The target was an ester cyclase from Halobacteriales.

Target sequence: MAQTAKSDPERNEAIVRRFVREVVNEGNYATADELFADDYVRHDPSIPEEKRGPEGFKETVEMWRAGFPDVEMTLDETVAAGDLVAFRATETGTHEGEFMGIEPTGTRVDLTGNVMHRLENGRVAETWATFDMLGLFEQLGAVELPR

Starting minibinder sequence: QTEEEALDALWENHLESREFLGQYTRQVERSERSIGPGDVEGQAKLAPLRRMLADLSAFMDRMRDQIIAAMIAAAQ

In silico complex, binder last:
């Protein structure tokens, strides 16, 4: 008799913290193969193409690290309930590579991200991510905000 | 990249972010139904999540207003 897995918010939160540490902050992309579902989907308006599966998550992280080789994400507030884990995070880095068509500026940036993950069977199945792209573009000099 | 191109990209990003905020809300509602009213501890864990979504909505409203203001200023 197959045993149906139940949502475990504490374990789900630990999974999210692990891939943030290992994949995002440390660049250990093999961890994504373990923690992301094969049919994973990422909804992220900052990325022009739909990203799917563990490879889609790796490509997302690779884009950020290409522009900001020292990128670091710090989870400022994390909530786990049901099958969801949501967090508000601060992402920092130094703009040392091309990012979204902007040539490197050498600027150290700091931006807020809001992310929600839905987990299923101990793997991330779906992500909704929103980053403060206005704040980022302003810091990089791509736009000027009125006073 | 020109400031006009950047502002256009930011506006498109904002519109998609509003759609995803709606999807965030639907996921919270689905989780509430799935947990069930009898799971008092599970329901209590949703309150911080609802608060986090309200904060995100307010942040997106501010971002919208700033993008519009920057577009108006750039047109003048």

All structures and binding effects described here were estimated by computation and would have to be confirmed by experiment.

## Trial 1: Q66F

The mutation Q66F was predicted to be very harmful relative to the starting design. Q66, in the binder's second helix, had rested against target L134, whereas the variant could not be placed reliably on the target. Although phenylalanine generally suits a leucine neighbour, the rigid ring may have been too bulky here. The starting design remained the current lead.

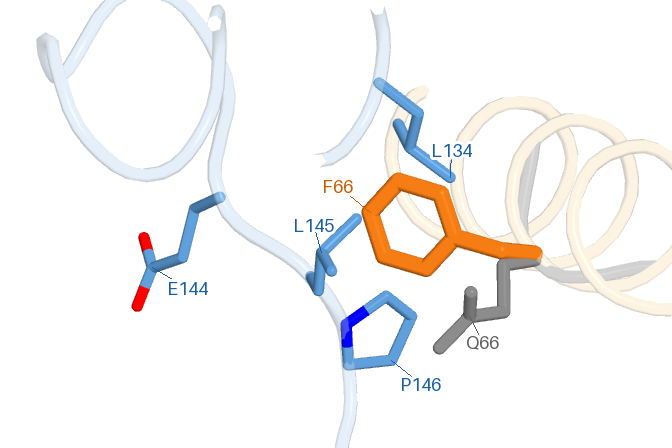
Q66F overlaid on the earlier design's pose, with the old side chain in gray, the new one in orange and target L134, E144, L145 and P146 in blue. In every panel, a dashed line is a polar contact in that particular model; some don't hold up in repeat predictions, and the text doesn't count them.

## Trial 2: Y24R

With Y24R, in the first helix, predicted binding was much weaker, and the mutation was dropped. The tyrosine had lain against target M116 and W128 and hydrogen-bonded to the W128 backbone. No dependable binding mode emerged with arginine, plausibly because a charged group was poorly accommodated between these hydrophobic side chains.

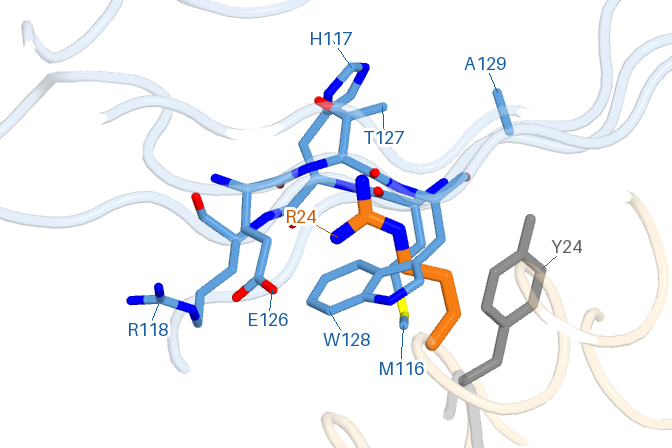
Y24R superimposed on the earlier pose, near target M116, R118, E126 and W128.

## Trial 3: N13T

The modelled interface deteriorated with N13T, which was not kept. In the first helix, threonine preserved the asparagine's contact with target P45 and the hydrogen bond to its backbone, but no longer reached target M133. Nearby, binder A6 and L10 lost contact with target A142 and V143, respectively. The shorter, branched side chain may have loosened this region more than a new contact between binder L56 and target T130 could offset.

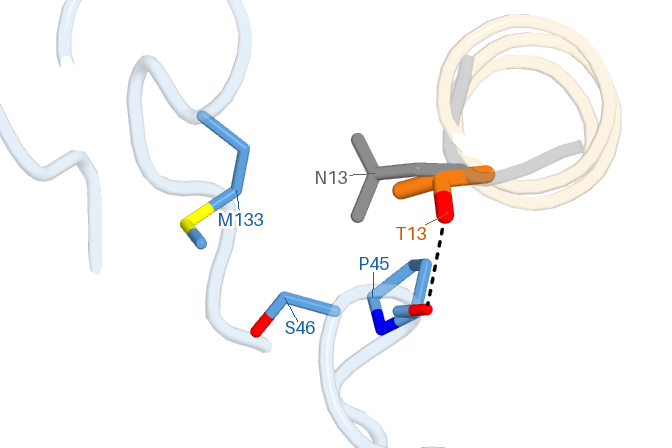
N13T beside target P45, S46 and M133.

## Trial 4: K45W

K45W, in the second helix, was predicted to be harmful and was set aside. Tryptophan touched only target A81, as lysine had, so the large ring apparently found no additional surface to cover. Elsewhere, binder Y24 gained a hydrogen bond to the backbone of target N114, and binder L46 parted from A81. These mixed changes did not clearly explain the result.

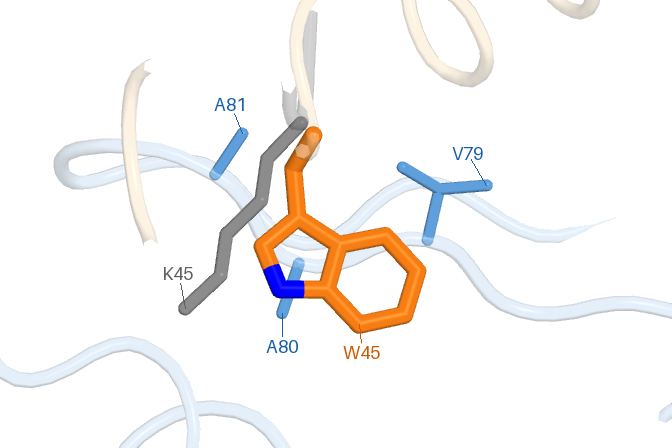
K45W with target V79, A80 and A81.

## Trial 5: Q27F, F59H and Q66T

Combining Q27F, F59H and Q66T made predicted binding much weaker, and the current lead stood. Q27 in the first helix had contacted target L84, M116 and W128, while F59 and Q66 in the second had met target D132 and L134, respectively. The variant's position on the target was uncertain, and the loss could not be assigned to any one mutation.

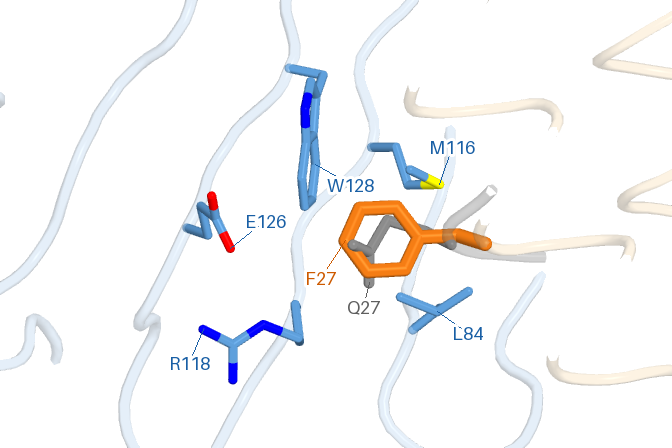
Q27F among target L84, M116, R118, E126 and W128.

## Trial 6: N13M, F20I and M52F

Together, N13M, F20I and M52F were predicted to be very harmful, and none was retained. Binder N13 had hydrogen-bonded to the backbone of target P45, and binder F20 had covered target H43, D44, P45 and W128. In the second helix, M52 had fitted against target E77, V79, A86 and F87. No reliable complex was obtained. Removing the hydrogen-bonding amide or reshaping either hydrophobic side chain could have contributed, but the effects were not separable.

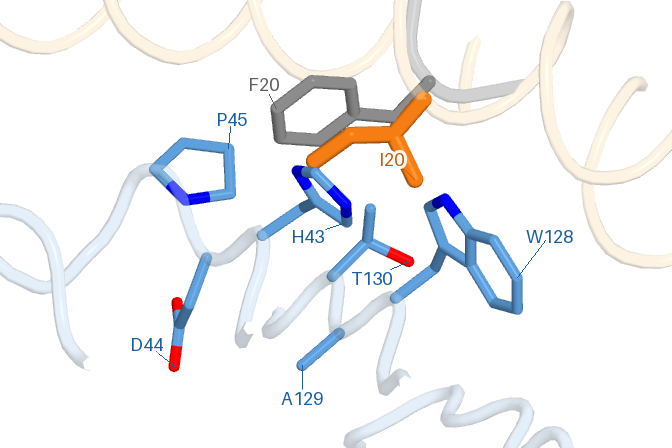
F20I facing target H43, D44, P45, W128 and T130.

## Trial 7: A6R

Predicted binding was weaker with A6R, so alanine stayed at this site early in the first helix. Its methyl group had sat against target F137 and A142. Arginine kept the A142 contact and added a hydrogen bond to that residue's backbone, but lost F137. A close nonpolar fit against the aromatic ring therefore seemed more valuable than the added polar interaction.

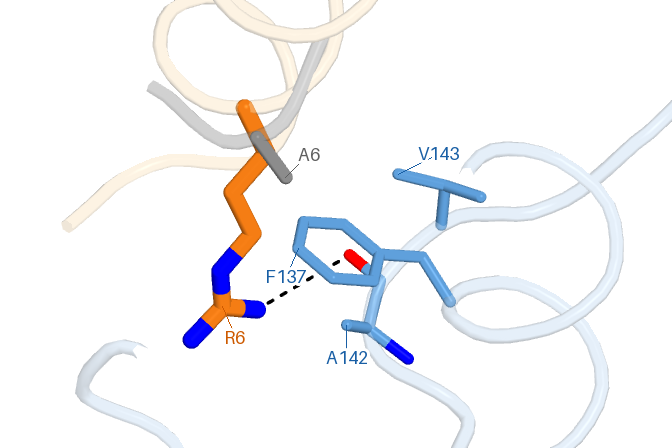
A6R next to target F137, A142 and V143.

## Trial 8: F20Y, I35R and A70S

With F20Y, I35R and A70S, the modelled interface deteriorated sharply, and the set was discarded. Binder F20 had engaged target H43, D44, P45 and W128, the binder's loop residue I35 had touched target G82, and A70 in the second helix had only grazed target E144 and P146. Each mutation added polarity, but without a credible bound arrangement it was unclear which of them mattered.

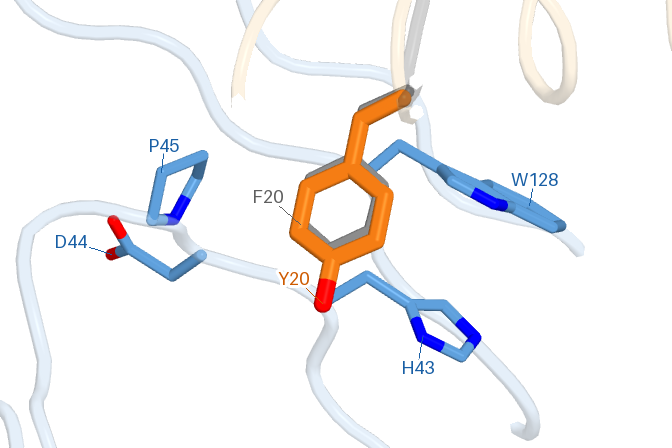
F20Y with target H43, D44, P45 and W128.

## Trial 9: L10F

L10F made predicted binding far weaker and was not adopted. From the first helix, L10 had nestled into a hydrophobic patch formed by target M133, L134, F137 and V143. The phenylalanine variant had no well-defined placement. Since both side chains are nonpolar, size and shape were the likely problem, with the broad, flat ring fitting poorly into a space that suited leucine.

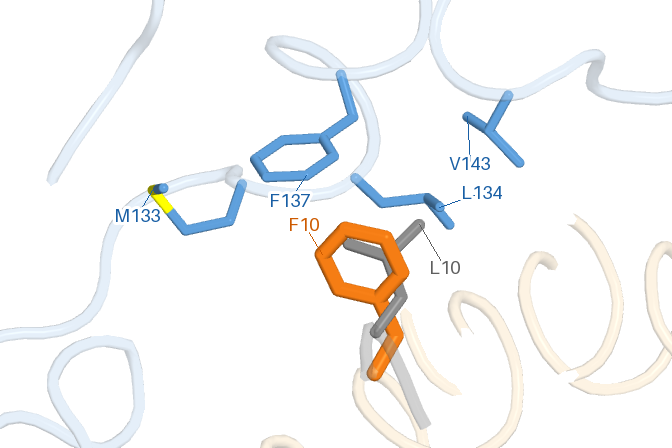
L10F amid target M133, L134, F137 and V143.

## Trial 10: Q27I

Q27I was predicted to be strongly harmful, leaving the current lead unchanged. Isoleucine met the same target residues as glutamine, namely L84, M116 and W128. However, binder R30, about a turn further along the first helix, lost its salt bridge to target D83, and binder L46 lost contact with target A81. Branching close to the backbone may have shifted the helix enough to break the ion pair, although the local contacts alone did not explain so large an effect.

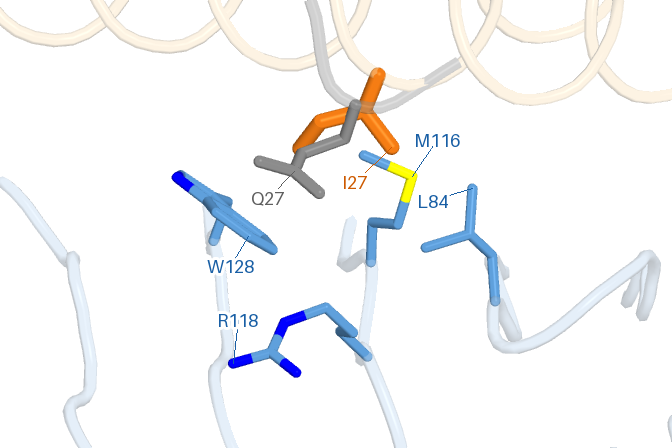
Q27I alongside target L84, M116, R118 and W128.

## Trial 11: E3I

The modelled interface deteriorated greatly with E3I, which was rejected. Near the start of the first helix, E3 had leaned on target V143 and hydrogen-bonded to the backbone of target E144. An isoleucine side chain cannot make that bond, and the variant could not be positioned with confidence. This suggested that the glutamate helped to secure that end of the helix.

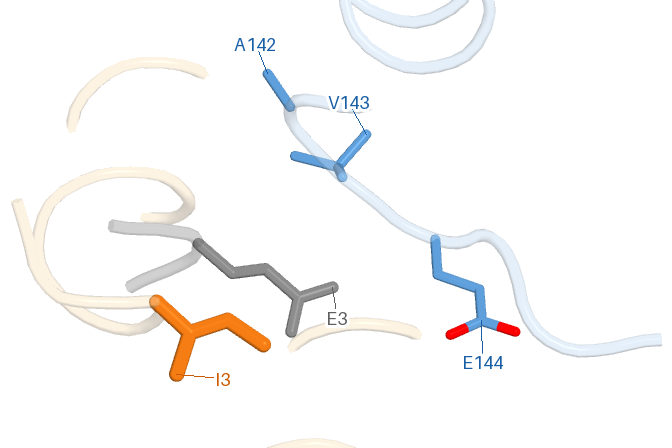
E3I overlaid on the earlier pose, beside target A142, V143 and E144.

## Trial 12: S17V, I35N and M52Y

Predicted binding was much weaker when S17V, I35N and M52Y were introduced together, and none was carried forward. S17 in the first helix had lightly brushed target P45 and T130, binder I35 had met target G82, and binder M52 had lain across target E77, V79, A86 and F87. No trustworthy complex resulted. As in trial 6, an aromatic ring had replaced the flexible methionine, but the accompanying mutations again prevented a firm attribution.

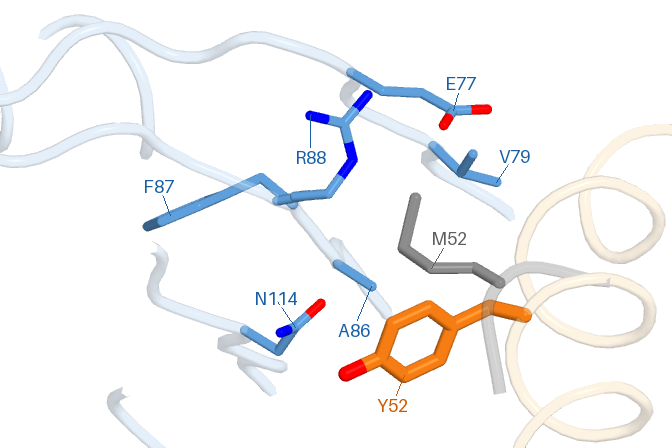
M52Y superimposed on the earlier pose, with target E77, V79, A86, F87, R88 and N114.

## Trial 13: R30S

R30S, late in the first helix, was predicted to be harmful and was not kept. Arginine had formed a salt bridge with target D83 while lying close to the positively charged target R118. Serine made no persistent contact with the target, and binder L46 again lost target A81. The attraction to D83 seemed to have outweighed any repulsion from R118.

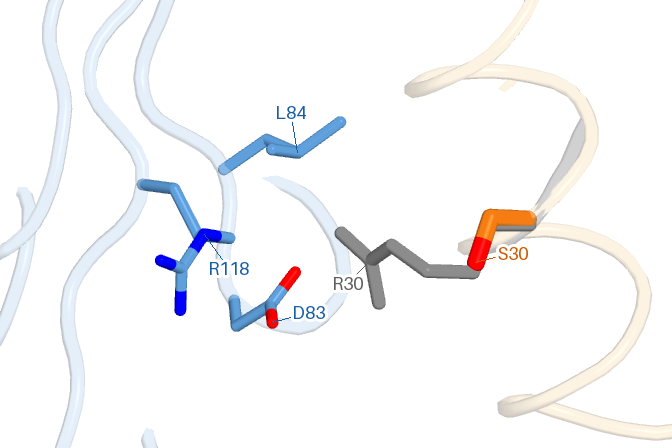
R30S near target D83, L84 and R118.

## Trial 14: M52R

With M52R, the modelled interface deteriorated severely, and methionine was retained. Its partners had included the nonpolar target residues V79, A86 and F87 as well as the acidic E77. Arginine might in principle have paired with E77, but the variant settled into no reliable binding mode. The cost of placing a charge against this largely hydrophobic strand surface was a plausible cause.

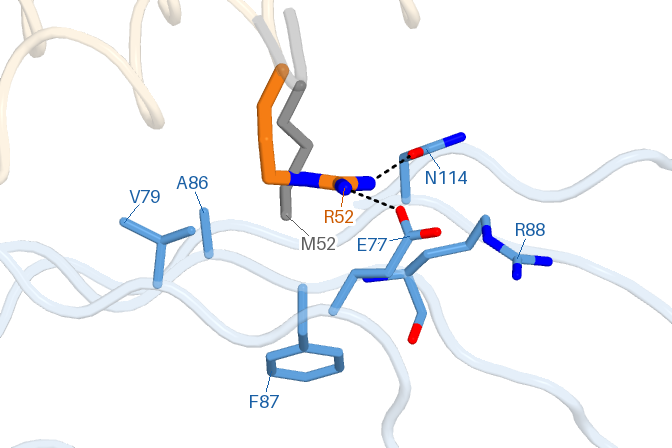
M52R facing target E77, V79, A86, F87 and R88.

## Trial 15: S31Y

With S31Y, predicted binding was much stronger, and the variant became the current lead. Serine, near the end of the first helix, had touched target L84, whereas tyrosine lay against target A81 and G82. These small residues probably left room for a flat ring to approach the backbone closely. Binder K45 also gained a contact with target A80 and a hydrogen bond to its backbone. The contact between binder L46 and target A81 disappeared here too, so its loss was unlikely by itself to explain the earlier setbacks.

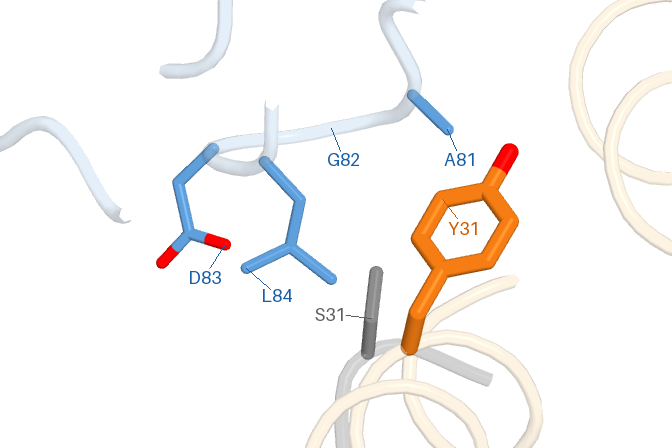
S31Y beside target A81, G82, D83 and L84.

## Trial 16: F20V

Added to the design carrying S31Y, F20V was predicted to be helpful and joined the current lead. In that background, the phenylalanine had contacted target H43, D44 and P45. Valine kept H43 and P45, gave up D44, and reached the target's strand residues W128 and T130. The smaller side chain may have let the middle of the first helix sit closer to that strand. Binder N13 no longer rested against P45, although its hydrogen bond persisted.

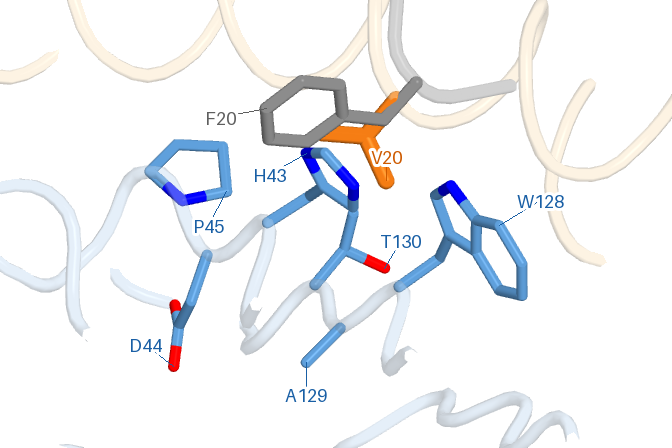
F20V among target H43, D44, P45, W128 and T130.

## Trial 17: Q1P, Y24M and M63R

With Q1P, Y24M and M63R, the modelled interface improved over the current lead, and all three were kept. At the binder's N-terminus, proline sat against target G101, which glutamine had only skimmed. Binder Y24 had by this stage contacted only target M116, whereas the flexible methionine reached both M116 and W128. In the second helix, R63 preserved the contact with target L134 and added a salt bridge to target D132, consistent with arginine offering both a nonpolar stem and a charged tip.

Elsewhere, binder S17 gained contact with target T130, while binder A6 and Q66 lost target A142 and L134, respectively. Each mutation offered a plausible benefit, but none was tested alone.

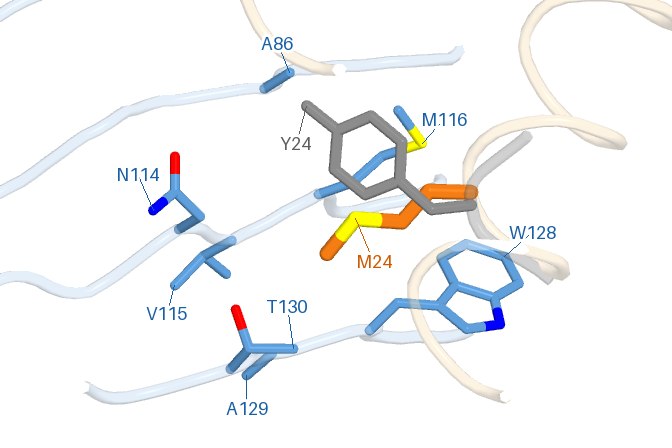
Y24M with target A86, N114, M116, W128 and T130.

## What the predictions favored

The best design overall carried Q1P, F20V, Y24M, S31Y and M63R. Its interface was modelled with confidence, and its predicted binding was much stronger than that of the starting design.

Final binder sequence: PTEEEALDALWENHLESREVLGQMTRQVERYERSIGPGDVEGQAKLAPLRRMLADLSAFMDRRRDQIIAAMIAAAQ

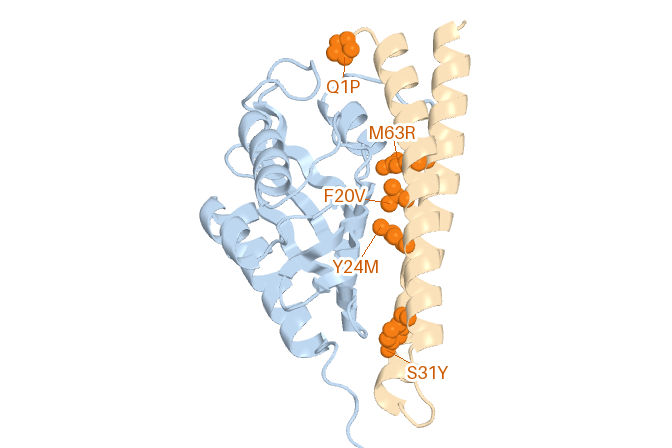
The final complex, with the target in pale blue, the binder in pale orange and the side chains that differ from the start as orange spheres.

The predictions favored nonpolar side chains of modest size on the target's hydrophobic surfaces: binder A6 against target F137, binder L10 in the patch around target M133 and V143, and binder V20 between target P45 and W128. Binder position 24 accommodated tyrosine or methionine beside target M116, and methionine suited position 52 over target V79, A86 and F87. An added aromatic ring was favored at binder position 31, where tyrosine covered target A81 and G82.

Among polar residues, the predictions favored keeping binder E3 and N13, which hydrogen-bonded to the target backbone, R30 opposite target D83, and the glutamines at binder positions 27 and 66. Binder R63 opposite target D132 was supported only in combination with P1 and M24. The predictions argued against arginine at binder positions 6, 24 and 52, bulky rings at 10, 45 and 66, isoleucine at 3 and 27, and shorter side chains at 13 and 30.